# Shaping a nanobody against an AsnC/Lrp ligand-binding domain

We start with a nanobody of 124 residues that has no reliably predicted way of sitting on its target, an AsnC/Lrp ligand-binding domain protein from Mesorhizobium.

Here is the nanobody: QVQLVESGGGLVQPGGSLRLSCAASGFTSFPIEYGWFRQDPGKEREFVAALDVLFGDTAYADSVKGRFTISRDNAKNTLYLQMNNPKPEDTAVYYCARNDRFTFDYGAEEFEYWGQGTQVTVSS

And here is the target: MIQAGKTGLDDFMSISDERPIGCPQTVIVEVTAKSGKLDLLDGMKRRFLNCPQVQQCYHVTGEADFILLINTRDMGEYTSLTRQLFFKEGNVKSFRTCVIMEEVKSVGPIPL

Backbone model:
């Protein structure tokens, strides 16, 4: 911060003090797999693909193995979702949560 | 830019108490884990206590269970270590640590951000 301006709702633990409880949350999640074996990675892909809150999922190069864009109603829903997505499968070494502070640019309509 | 700053260290007598503080500033990422570590000269950093922000769980080294308590004040963005009944073997430099990744253990190598340390000396 400061991020100037208003102090928001105080009953929500957030990166920004202005984030109120109950606001939709969009997060980027970096997931690192324990094993790179194709069958284990395919299992992870299927789980991410079948989760409605996972809006985007990329298998990437670098330190992380997957980048997810996840929409949830609030942080409580997100916390529950991490248990379904990352604990249940057993091939997750770690994950990092990056809460989107501002959408500086997003995908526009396809030009014709 | 990002910073963890420990305070509250110093000299304490056996049977006393001391509370360490760690102020976090400049972070825009979501914190997942906080920890306290300590280090004697010439040795590796030793785990003391950890707090998982996502699930609210705490963990303690066996040597400090029942005597030390980790806690966090979200409104002040401050992590605490309450040190009750300190012993001479608790003498060390204490480090605050933070990790924005969830991992399944509390090894020092998993923590991304570290404070500069604060000295705690328990008189014999």
């Amino acid at each position: 911060m400061i991020q100037a301006g208003k102090t928001g709702l105080d009953d929500f633990m957030s990166i920004s003090d202005e984030r109120p409880i109950g606001c939709p949350q969009t997060v980027i999640v970096e997931v690192t797999a324990k094993s790179g074996k194709l069958d284990l990675l395919d299992g992870m892909k299927r789980r991410f693909l079948n989760c409605p809150q996972v809006q985007q999922c990329y298998h990437v190069t670098g330190e992380a193995d997957f980048i997810l864009l996840i929409n949830t109603r609030d942080m409580g829903e997100y916390t529950s979702l991490t248990r379904q997505l990352f604990f249940k499968e057993g091939n997750v070494k770690s994950f990092r949560t990056c809460v989107i502070m501002e959408e500086v640019k997003s995908v526009g309509p396809i030009p014709l | 830019q990002v910073q963890l700053v420990e305070s509250g260290g110093g000299l304490v007598q056996p049977g006393g108490s001391l509370r360490l503080s760690c102020a976090a500033s400049g972070f825009t990422s979501f914190p997942i884990e906080y920890g306290w570590f300590r280090q004697d000269p010439g040795k590796e950093r030793e785990f003391v206590a950890a707090l998982d922000v996502l699930f609210g769980d705490t963990a303690y080294a066996d040597s400090v269970k029942g005597r030390f308590t980790i806690s966090r004040d979200n409104a002040k963005n401050t992590l605490y270590l309450q040190m009750n009944n300190p012993k001479p073997e608790d003498t060390a430099v204490y480090y605050c640590a933070r990790n924005d990744r969830f991992t399944f253990d509390y090894g020092a190598e998993e923590f991304e951000y570290w404070g500069q340390g604060t000295q705690v000396t328990v008189s014999s």

Every structure here is predicted, and every verdict on binding is computed from those modelled interfaces rather than measured. Residues are numbered sequentially along each chain, without an antibody scheme. Each design makes replacements in the running best, which for now is the starting nanobody.

## CDR2 and its neighbouring loops

Let's begin with L54V in CDR2. Without a settled pose, we can't say what the binder's Leu54 touches. Relative to the running best, L54V seems in the model to disfavor complex formation. The pose stays uncertain, so no contact explains the loss, and we keep leucine.

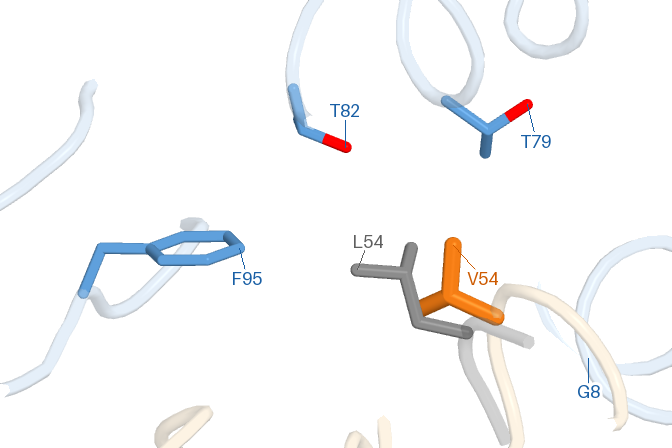
L54V near target Gly8, Thr79, Thr82 and Phe95, with the old side chain gray, the new one orange and target residues blue. The close-ups each come from a single predicted structure, whose polar contacts are dashed; the description keeps to bonds found in a majority of the models.

Next door is F55Y, where the old phenylalanine likewise has no known partners. This yields a binder predicted to grip the target more firmly than the running best. A defined pose emerges, with Tyr55 against target Thr79, Arg83 and Phe87 and hydrogen-bonded to Thr82. The only addition is a hydroxyl, which plausibly fixes the ring in place on the target's helix. We carry Tyr55 forward.

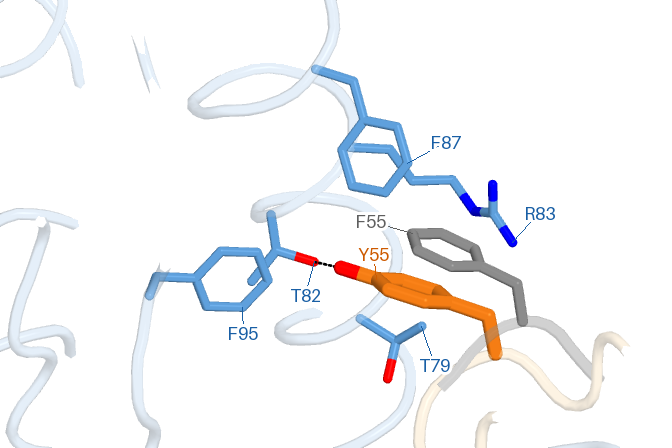
F55Y beside target Thr79, Thr82, Arg83, Phe87 and Phe95.

Now consider F30S/F102Y. In CDR1, Phe30 rests on target Val99. In CDR3, Phe102 lies against target Phe87 and Phe95, pairing backbones with the latter. We would expect this variant to bind about as tightly as the running best. The pose shifts and Ser30 has no lasting contact, while Tyr102 keeps the old partners and adds target Lys6. A loss and a gain may cancel, or neither may matter much. We keep neither replacement.

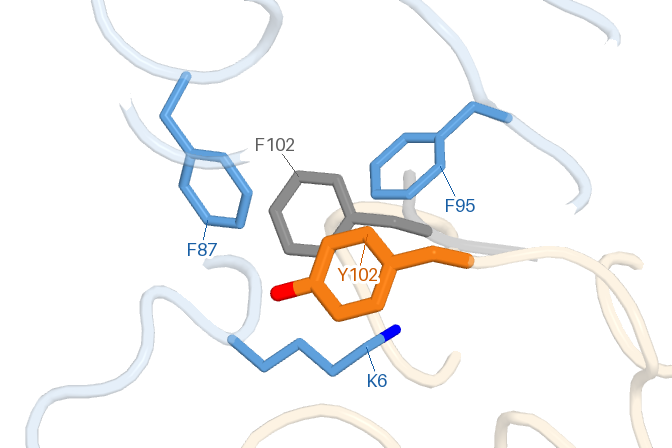
F102Y with target Lys6, Phe87 and Phe95.

Back in CDR2, L54Y/G56D replaces a leucine touching target Phe95 and a glycine with no regular partner. By prediction, this likely makes the binder neither tighter nor looser. Neither new residue holds on to the target. The binder resettles, with its Phe30 trading target Val99 for Tyr78, its Pro31 meeting target Phe95, and its Tyr55 gaining a backbone hydrogen bond to target Arg83. That looks like an even exchange, and the running best stands.

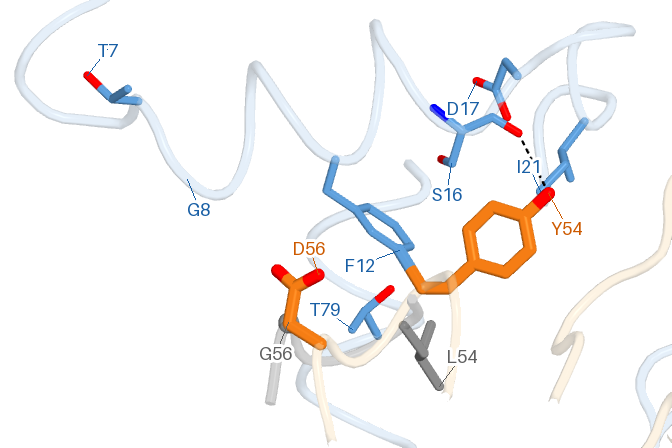
L54Y/G56D with target residues including Thr7, Gly8, Phe12 and Thr79.

## The target's helix and the loop beyond it

What about Y55L? Tyr55 lies against target Thr79, Arg83 and Phe87 and bonds to Thr82. Carrying leucine there, the binder is predicted to attach less firmly. It no longer has a dependable pose, presumably because leucine offers neither a flat ring nor a hydroxyl. Tyrosine stays.

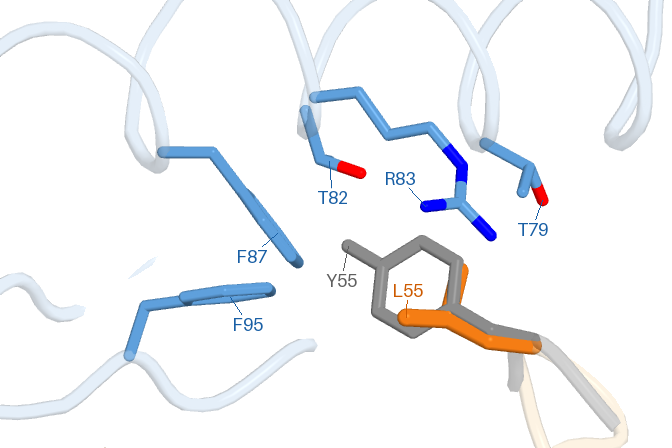
Y55L, with the variant laid onto the earlier pose, near target Thr79, Thr82, Arg83 and Phe87.

Y55F/F104V changes that same tyrosine along with CDR3's Phe104, which sits among target Phe87, Val92 and Lys93. Relative to the running best, the pair is predicted to strongly disfavor complex formation. The pose becomes uncertain. We have undone the helpful hydroxyl and shrunk a second side chain, so both may contribute, though we can't apportion the cost. We drop both.

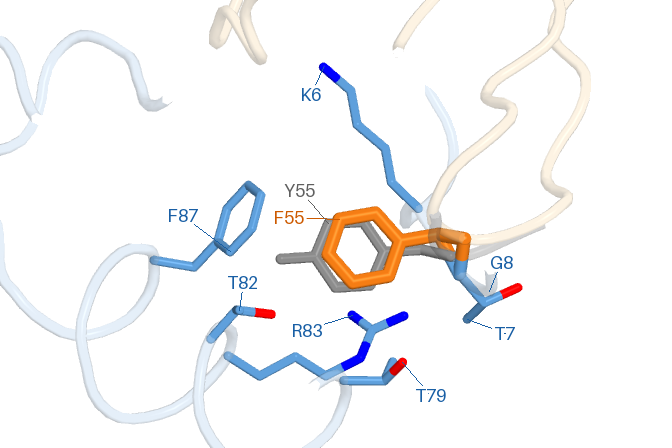
Y55F with target residues including Thr79, Thr82, Arg83 and Phe87.

F104L changes only the ring facing target Phe87, Val92 and Lys93. It yields a binder modelled to grip less firmly than the running best, again without a clear pose. Leucine is still hydrophobic, so this patch probably needs the size or flatness of an aromatic ring. We keep Phe104.

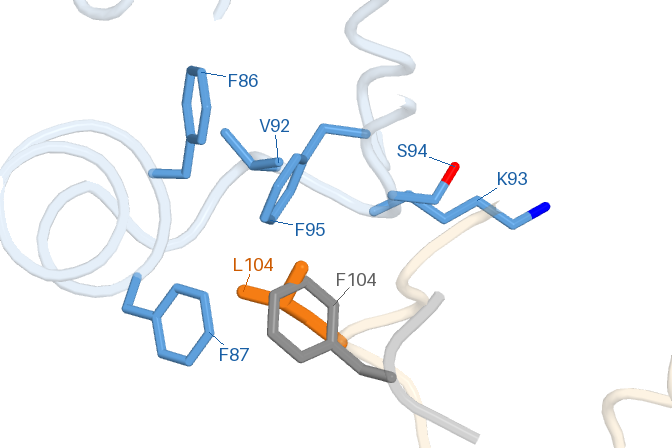
F104L near target Phe86, Phe87, Val92 and Lys93.

## CDR1, CDR2 and the target's strand

P31T/V53L alters a residue in CDR1 and another in CDR2, neither in steady contact with the target. We would expect this variant to bind much more tightly than the running best. In a shifted pose, Thr31 meets target Phe95 and hydrogen-bonds to the backbone of Thr97, while Leu53 just grazes target Gly8. Salt bridges form from binder Asp57 to target Arg83 and from binder Glu110 to target Lys93, although Phe104 comes away from that lysine. Threonine can donate hydrogen bonds that proline cannot, which may suit an exposed strand, but the replacements arrive together and share the credit. Both go forward.

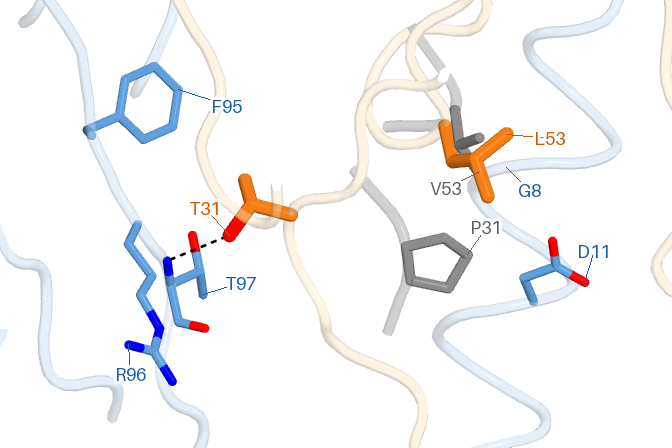
P31T/V53L, with the old binder laid onto the new pose, near target Gly8, Phe95, Arg96 and Thr97.

Within CDR1 we try F30I/E33M. Phe30 now touches target Phe12, Thr97 and Val99, and Glu33 has no stable partner. The model suggests the pair likely makes a tighter binder. Ile30 keeps those contacts, adds target Leu9 and Met75, and pairs backbones with Thr97. Binder Ser29 also bonds to that backbone. A beta-branched residue may favor this strand-like arrangement, though Met33 could help indirectly. This becomes the running best.

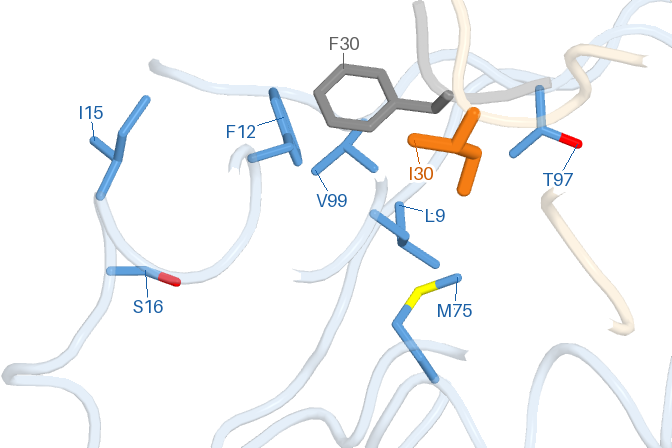
F30I among target Leu9, Phe12, Met75, Thr97 and Val99.

T28Q/Y55S/R101K reaches into all three loops. Thr28 makes a backbone hydrogen bond with target Arg96, and Tyr55 holds its site on the helix. Arg101 forms a salt bridge with target Glu63 and lies along Ser94, Phe95 and Arg96. Carrying these replacements, the binder is predicted to attach far less firmly. Gln28 lets go, Ser55 only brushes target Thr79 and Arg83, and Lys101 keeps the salt bridge but loses target Phe95. The pose shifts, bringing other contacts with target Arg96 and Phe86 but breaking the bond from binder Ser29. Losing the tyrosine is a plausible cause, though this design doesn't isolate it. Nothing is kept.

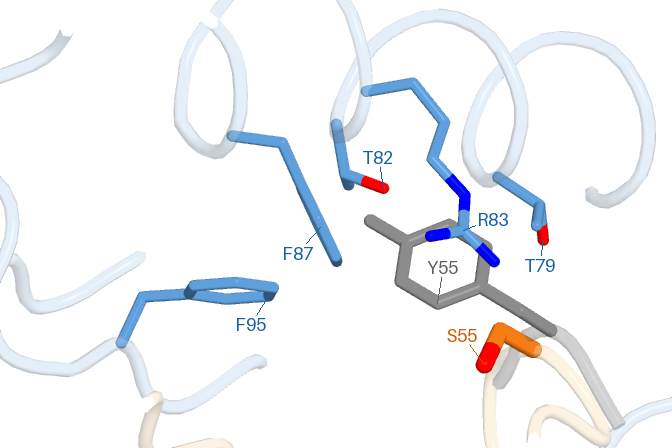
Y55S opposite target Thr79, Thr82, Arg83 and Phe87.

L51F/L53F puts two rings into CDR2, where Leu51 has no consistent target contact and Leu53 now leans on target Thr7. Relative to the running best, this seems to leave predicted complex formation about unaffected. Neither phenylalanine engages the target steadily, which may be why the bulk is tolerated. The leucines stay.

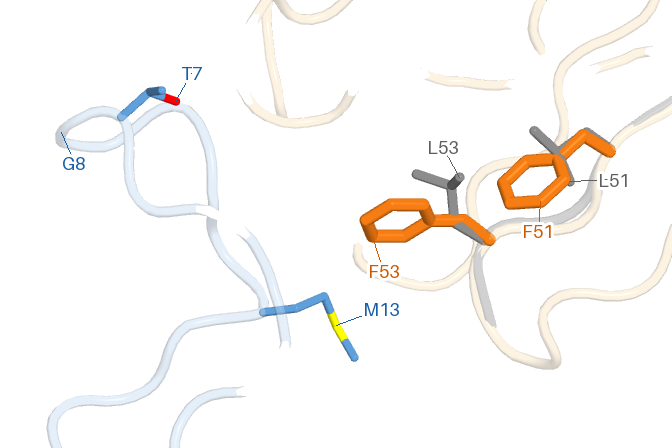
L51F/L53F near target Thr7, Gly8 and Met13.

Now take I30T/D57E/N99V. Ile30 touches target Leu9, Phe12, Met75, Thr97 and Val99, Asp57 by now scarcely reaches target Arg83, and Asn99 has no steady partner. The combination yields a binder computed to grip more firmly. Thr30 retains only target Thr97 and Val99, but Glu57 forms a salt bridge with target Arg83. As the pose shifts, binder Phe104 meets target Lys93 and pairs backbones with it, while binder Ser29 loses its hydrogen bond and Thr31 leaves target Phe95. Glutamate's longer reach and the new backbone pairing may outweigh the thinner CDR1 contact. All three go forward as a set.

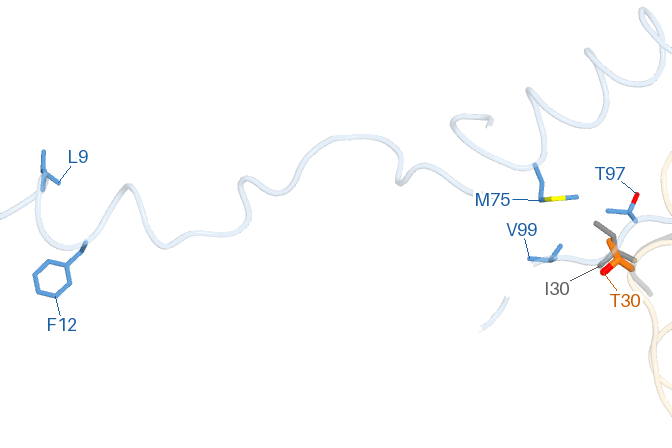
I30T with target Leu9, Phe12, Met75, Thr97 and Val99.

## CDR3 and CDR2, between strand and helix

E57I/F104L replaces the glutamate paired with target Arg83 and the ring now nestled among target Phe86, Phe87, Val92 and Lys93. We would expect this variant to bind much more weakly than the running best. Ile57 finds target Phe87 but cannot form a salt bridge, and Leu104 only skims target Lys93. New contacts elsewhere with target Met75, Ser94 and Phe95 apparently don't compensate. This fits the earlier F104L result, with the lost charge pair perhaps adding to the cost. We discard both.

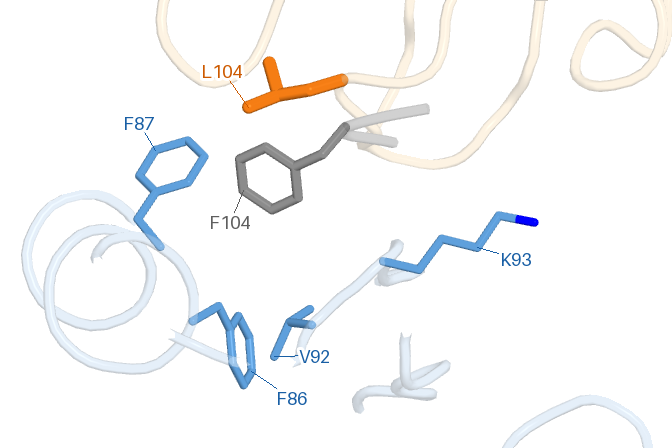
F104L facing target Phe86, Phe87, Val92 and Lys93.

D100Y changes a CDR3 aspartate that makes only glancing contact with target Arg96. On the prediction, it likely makes a far looser binder. Tyr100 touches that arginine just as lightly, and the pose shifts. The contacts don't explain so large a loss, although a negative charge near the arginine or the shape of the loop may matter. Asp100 stays.

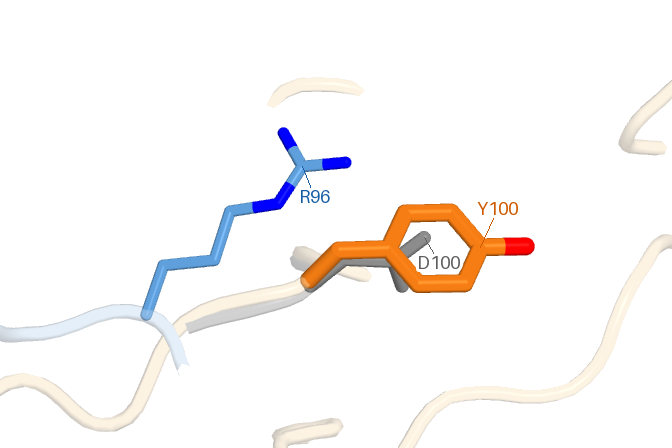
D100Y beside target Arg96.

Next comes Y55L/D105L. Tyr55 now touches target Phe95 as well as its earlier partners, and Asp105 rests against target Lys93. Carrying both leucines, the binder is expected to attach less firmly. Leu105 still meets the lysine, but Leu55 holds only target Thr79 and Phe87, without the bond to Thr82. Binder Leu54 and Arg101 slip off target Phe95, and binder Thr30 off target Val99. Position 55 is the likelier culprit, given how Y55L fares alone. We keep neither.

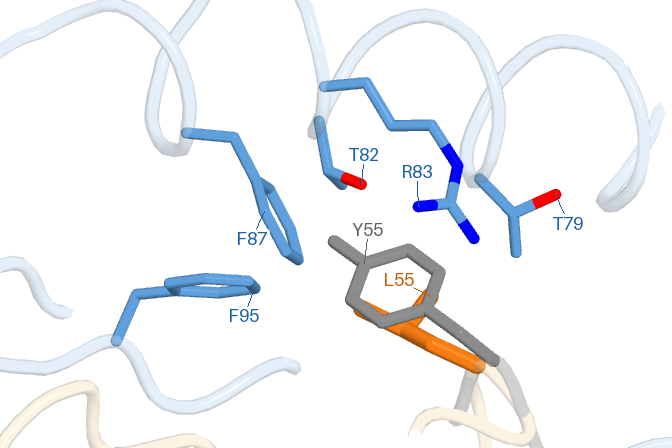
Y55L, with the old binder laid onto the new pose, near target Thr79, Thr82, Arg83, Phe87 and Phe95.

Y55S by itself puts a short, hydroxyl-bearing side chain where tyrosine bonds to target Thr82 and covers Thr79, Arg83, Phe87 and Phe95. Relative to the running best, it seems in the model to disfavor complex formation sharply. Ser55 hardly reaches target Thr79. Binder Leu54 loses target Thr79 and Phe95, and binder Arg101 loses Phe95 too. A hydroxyl apparently does little without a ring to position it and fill the space. The running best stands.

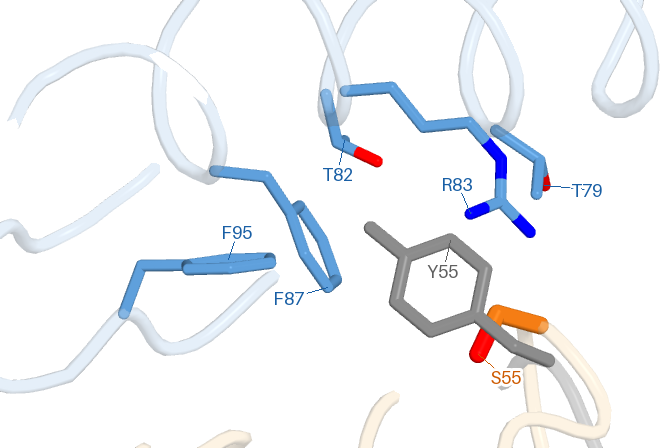
Y55S with target Thr79, Thr82, Arg83, Phe87 and Phe95.

Y55H/F104A/E110L changes the tyrosine on the helix, the ring beside target Phe86, Phe87 and Val92, and the glutamate paired with target Lys93. It yields a binder predicted to grip far less firmly. His55 preserves much of tyrosine's role, including the bond to target Thr82. Ala104 keeps only its backbone bond with target Lys93, and Leu110 disengages. Other binder residues lose touch with target Thr79, Phe95 and Thr97. The missing ring and salt bridge look costly, but we can't clear histidine on this evidence. None is retained.

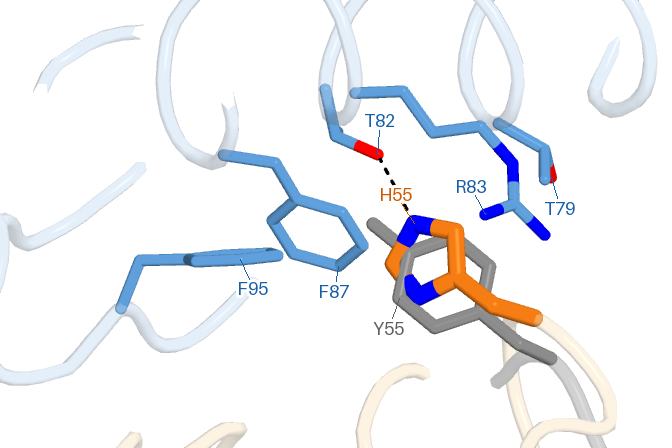
Y55H against target Thr79, Thr82, Arg83 and Phe87.

In T30V/F104Y, the old Thr30 touches target Thr97 and Val99, while Phe104 sits among target Phe86, Phe87, Val92 and Lys93. We would expect this variant to bind more tightly than the running best. Tyr104 hydrogen-bonds to the backbone of target Phe86 and Lys88, lies against Phe87, Lys88 and Val92, and keeps the backbone pairing with Lys93. Val30 meets target Met75 and Thr97. Binder Thr31 regains target Phe95, although Tyr55 leaves it, and binder Tyr55 and Phe102 both leave target Phe87. The new hydroxyl plausibly ties the ring to the target's loop, though valine may contribute. We keep both.

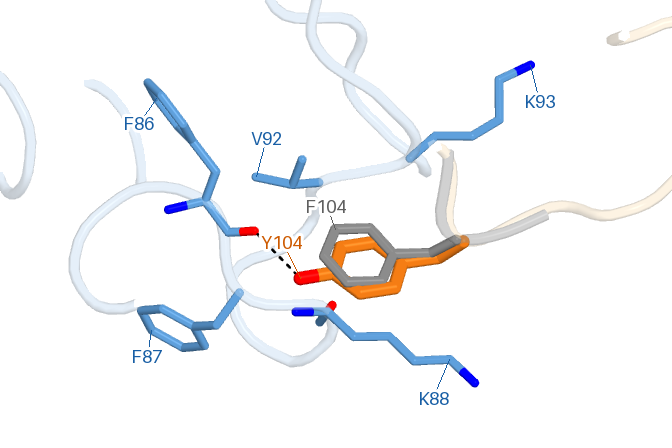
F104Y with target Phe86, Phe87, Lys88, Val92 and Lys93.

## The interface as a whole

That design is the overall best, predicted to bind far better than the start and with a confidently modelled interface. It carries F30V/P31T/E33M/V53L/F55Y/D57E/N99V/F104Y.

Here is its sequence: QVQLVESGGGLVQPGGSLRLSCAASGFTSVTIMYGWFRQDPGKEREFVAALDLLYGETAYADSVKGRFTISRDNAKNTLYLQMNNPKPEDTAVYYCARVDRFTYDYGAEEFEYWGQGTQVTVSS

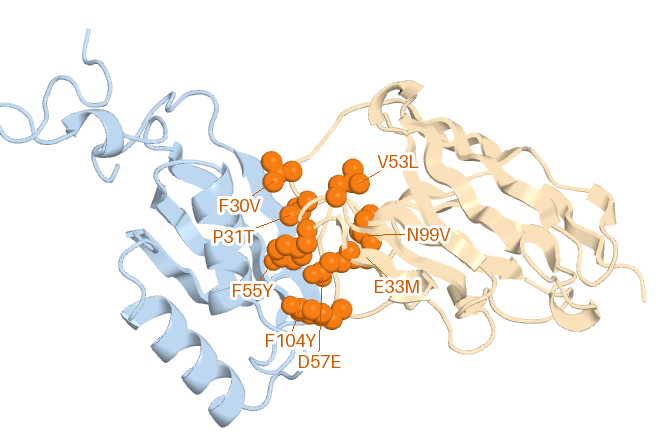
The whole final complex, with the target pale blue, the binder pale orange and side chains that differ from the start as orange spheres.

So what does this target want? The predictions favor two aromatic anchors that also form hydrogen bonds: binder Tyr55 on the target's helix at Thr79, Thr82 and Arg83, and binder Tyr104 against the target's loop from Phe86 to Lys88. They also favor bonds to the backbone of the target's strand, with binder Thr31, Phe102 and Tyr104 engaging target Thr97, Phe95 and Lys93 respectively.

Around these, the favored design has a beta-branched residue at binder position 30, with Leu54 and Arg101 covering target Phe95. Its acidic residues answer the target's positive charges, binder Glu57, Glu110 and Glu112 pairing with target Arg83, Lys93 and Arg96 in turn. Several of these features are never varied alone, so their individual worth is uncertain.

The predictions argue against small or aliphatic side chains at binder positions 55 and 104, against tyrosine in place of Asp100 and, more tentatively, against shortening Leu54 or trading the salt bridges for hydrophobic residues. Extra aromatic bulk at positions 51 and 53 brings no predicted gain.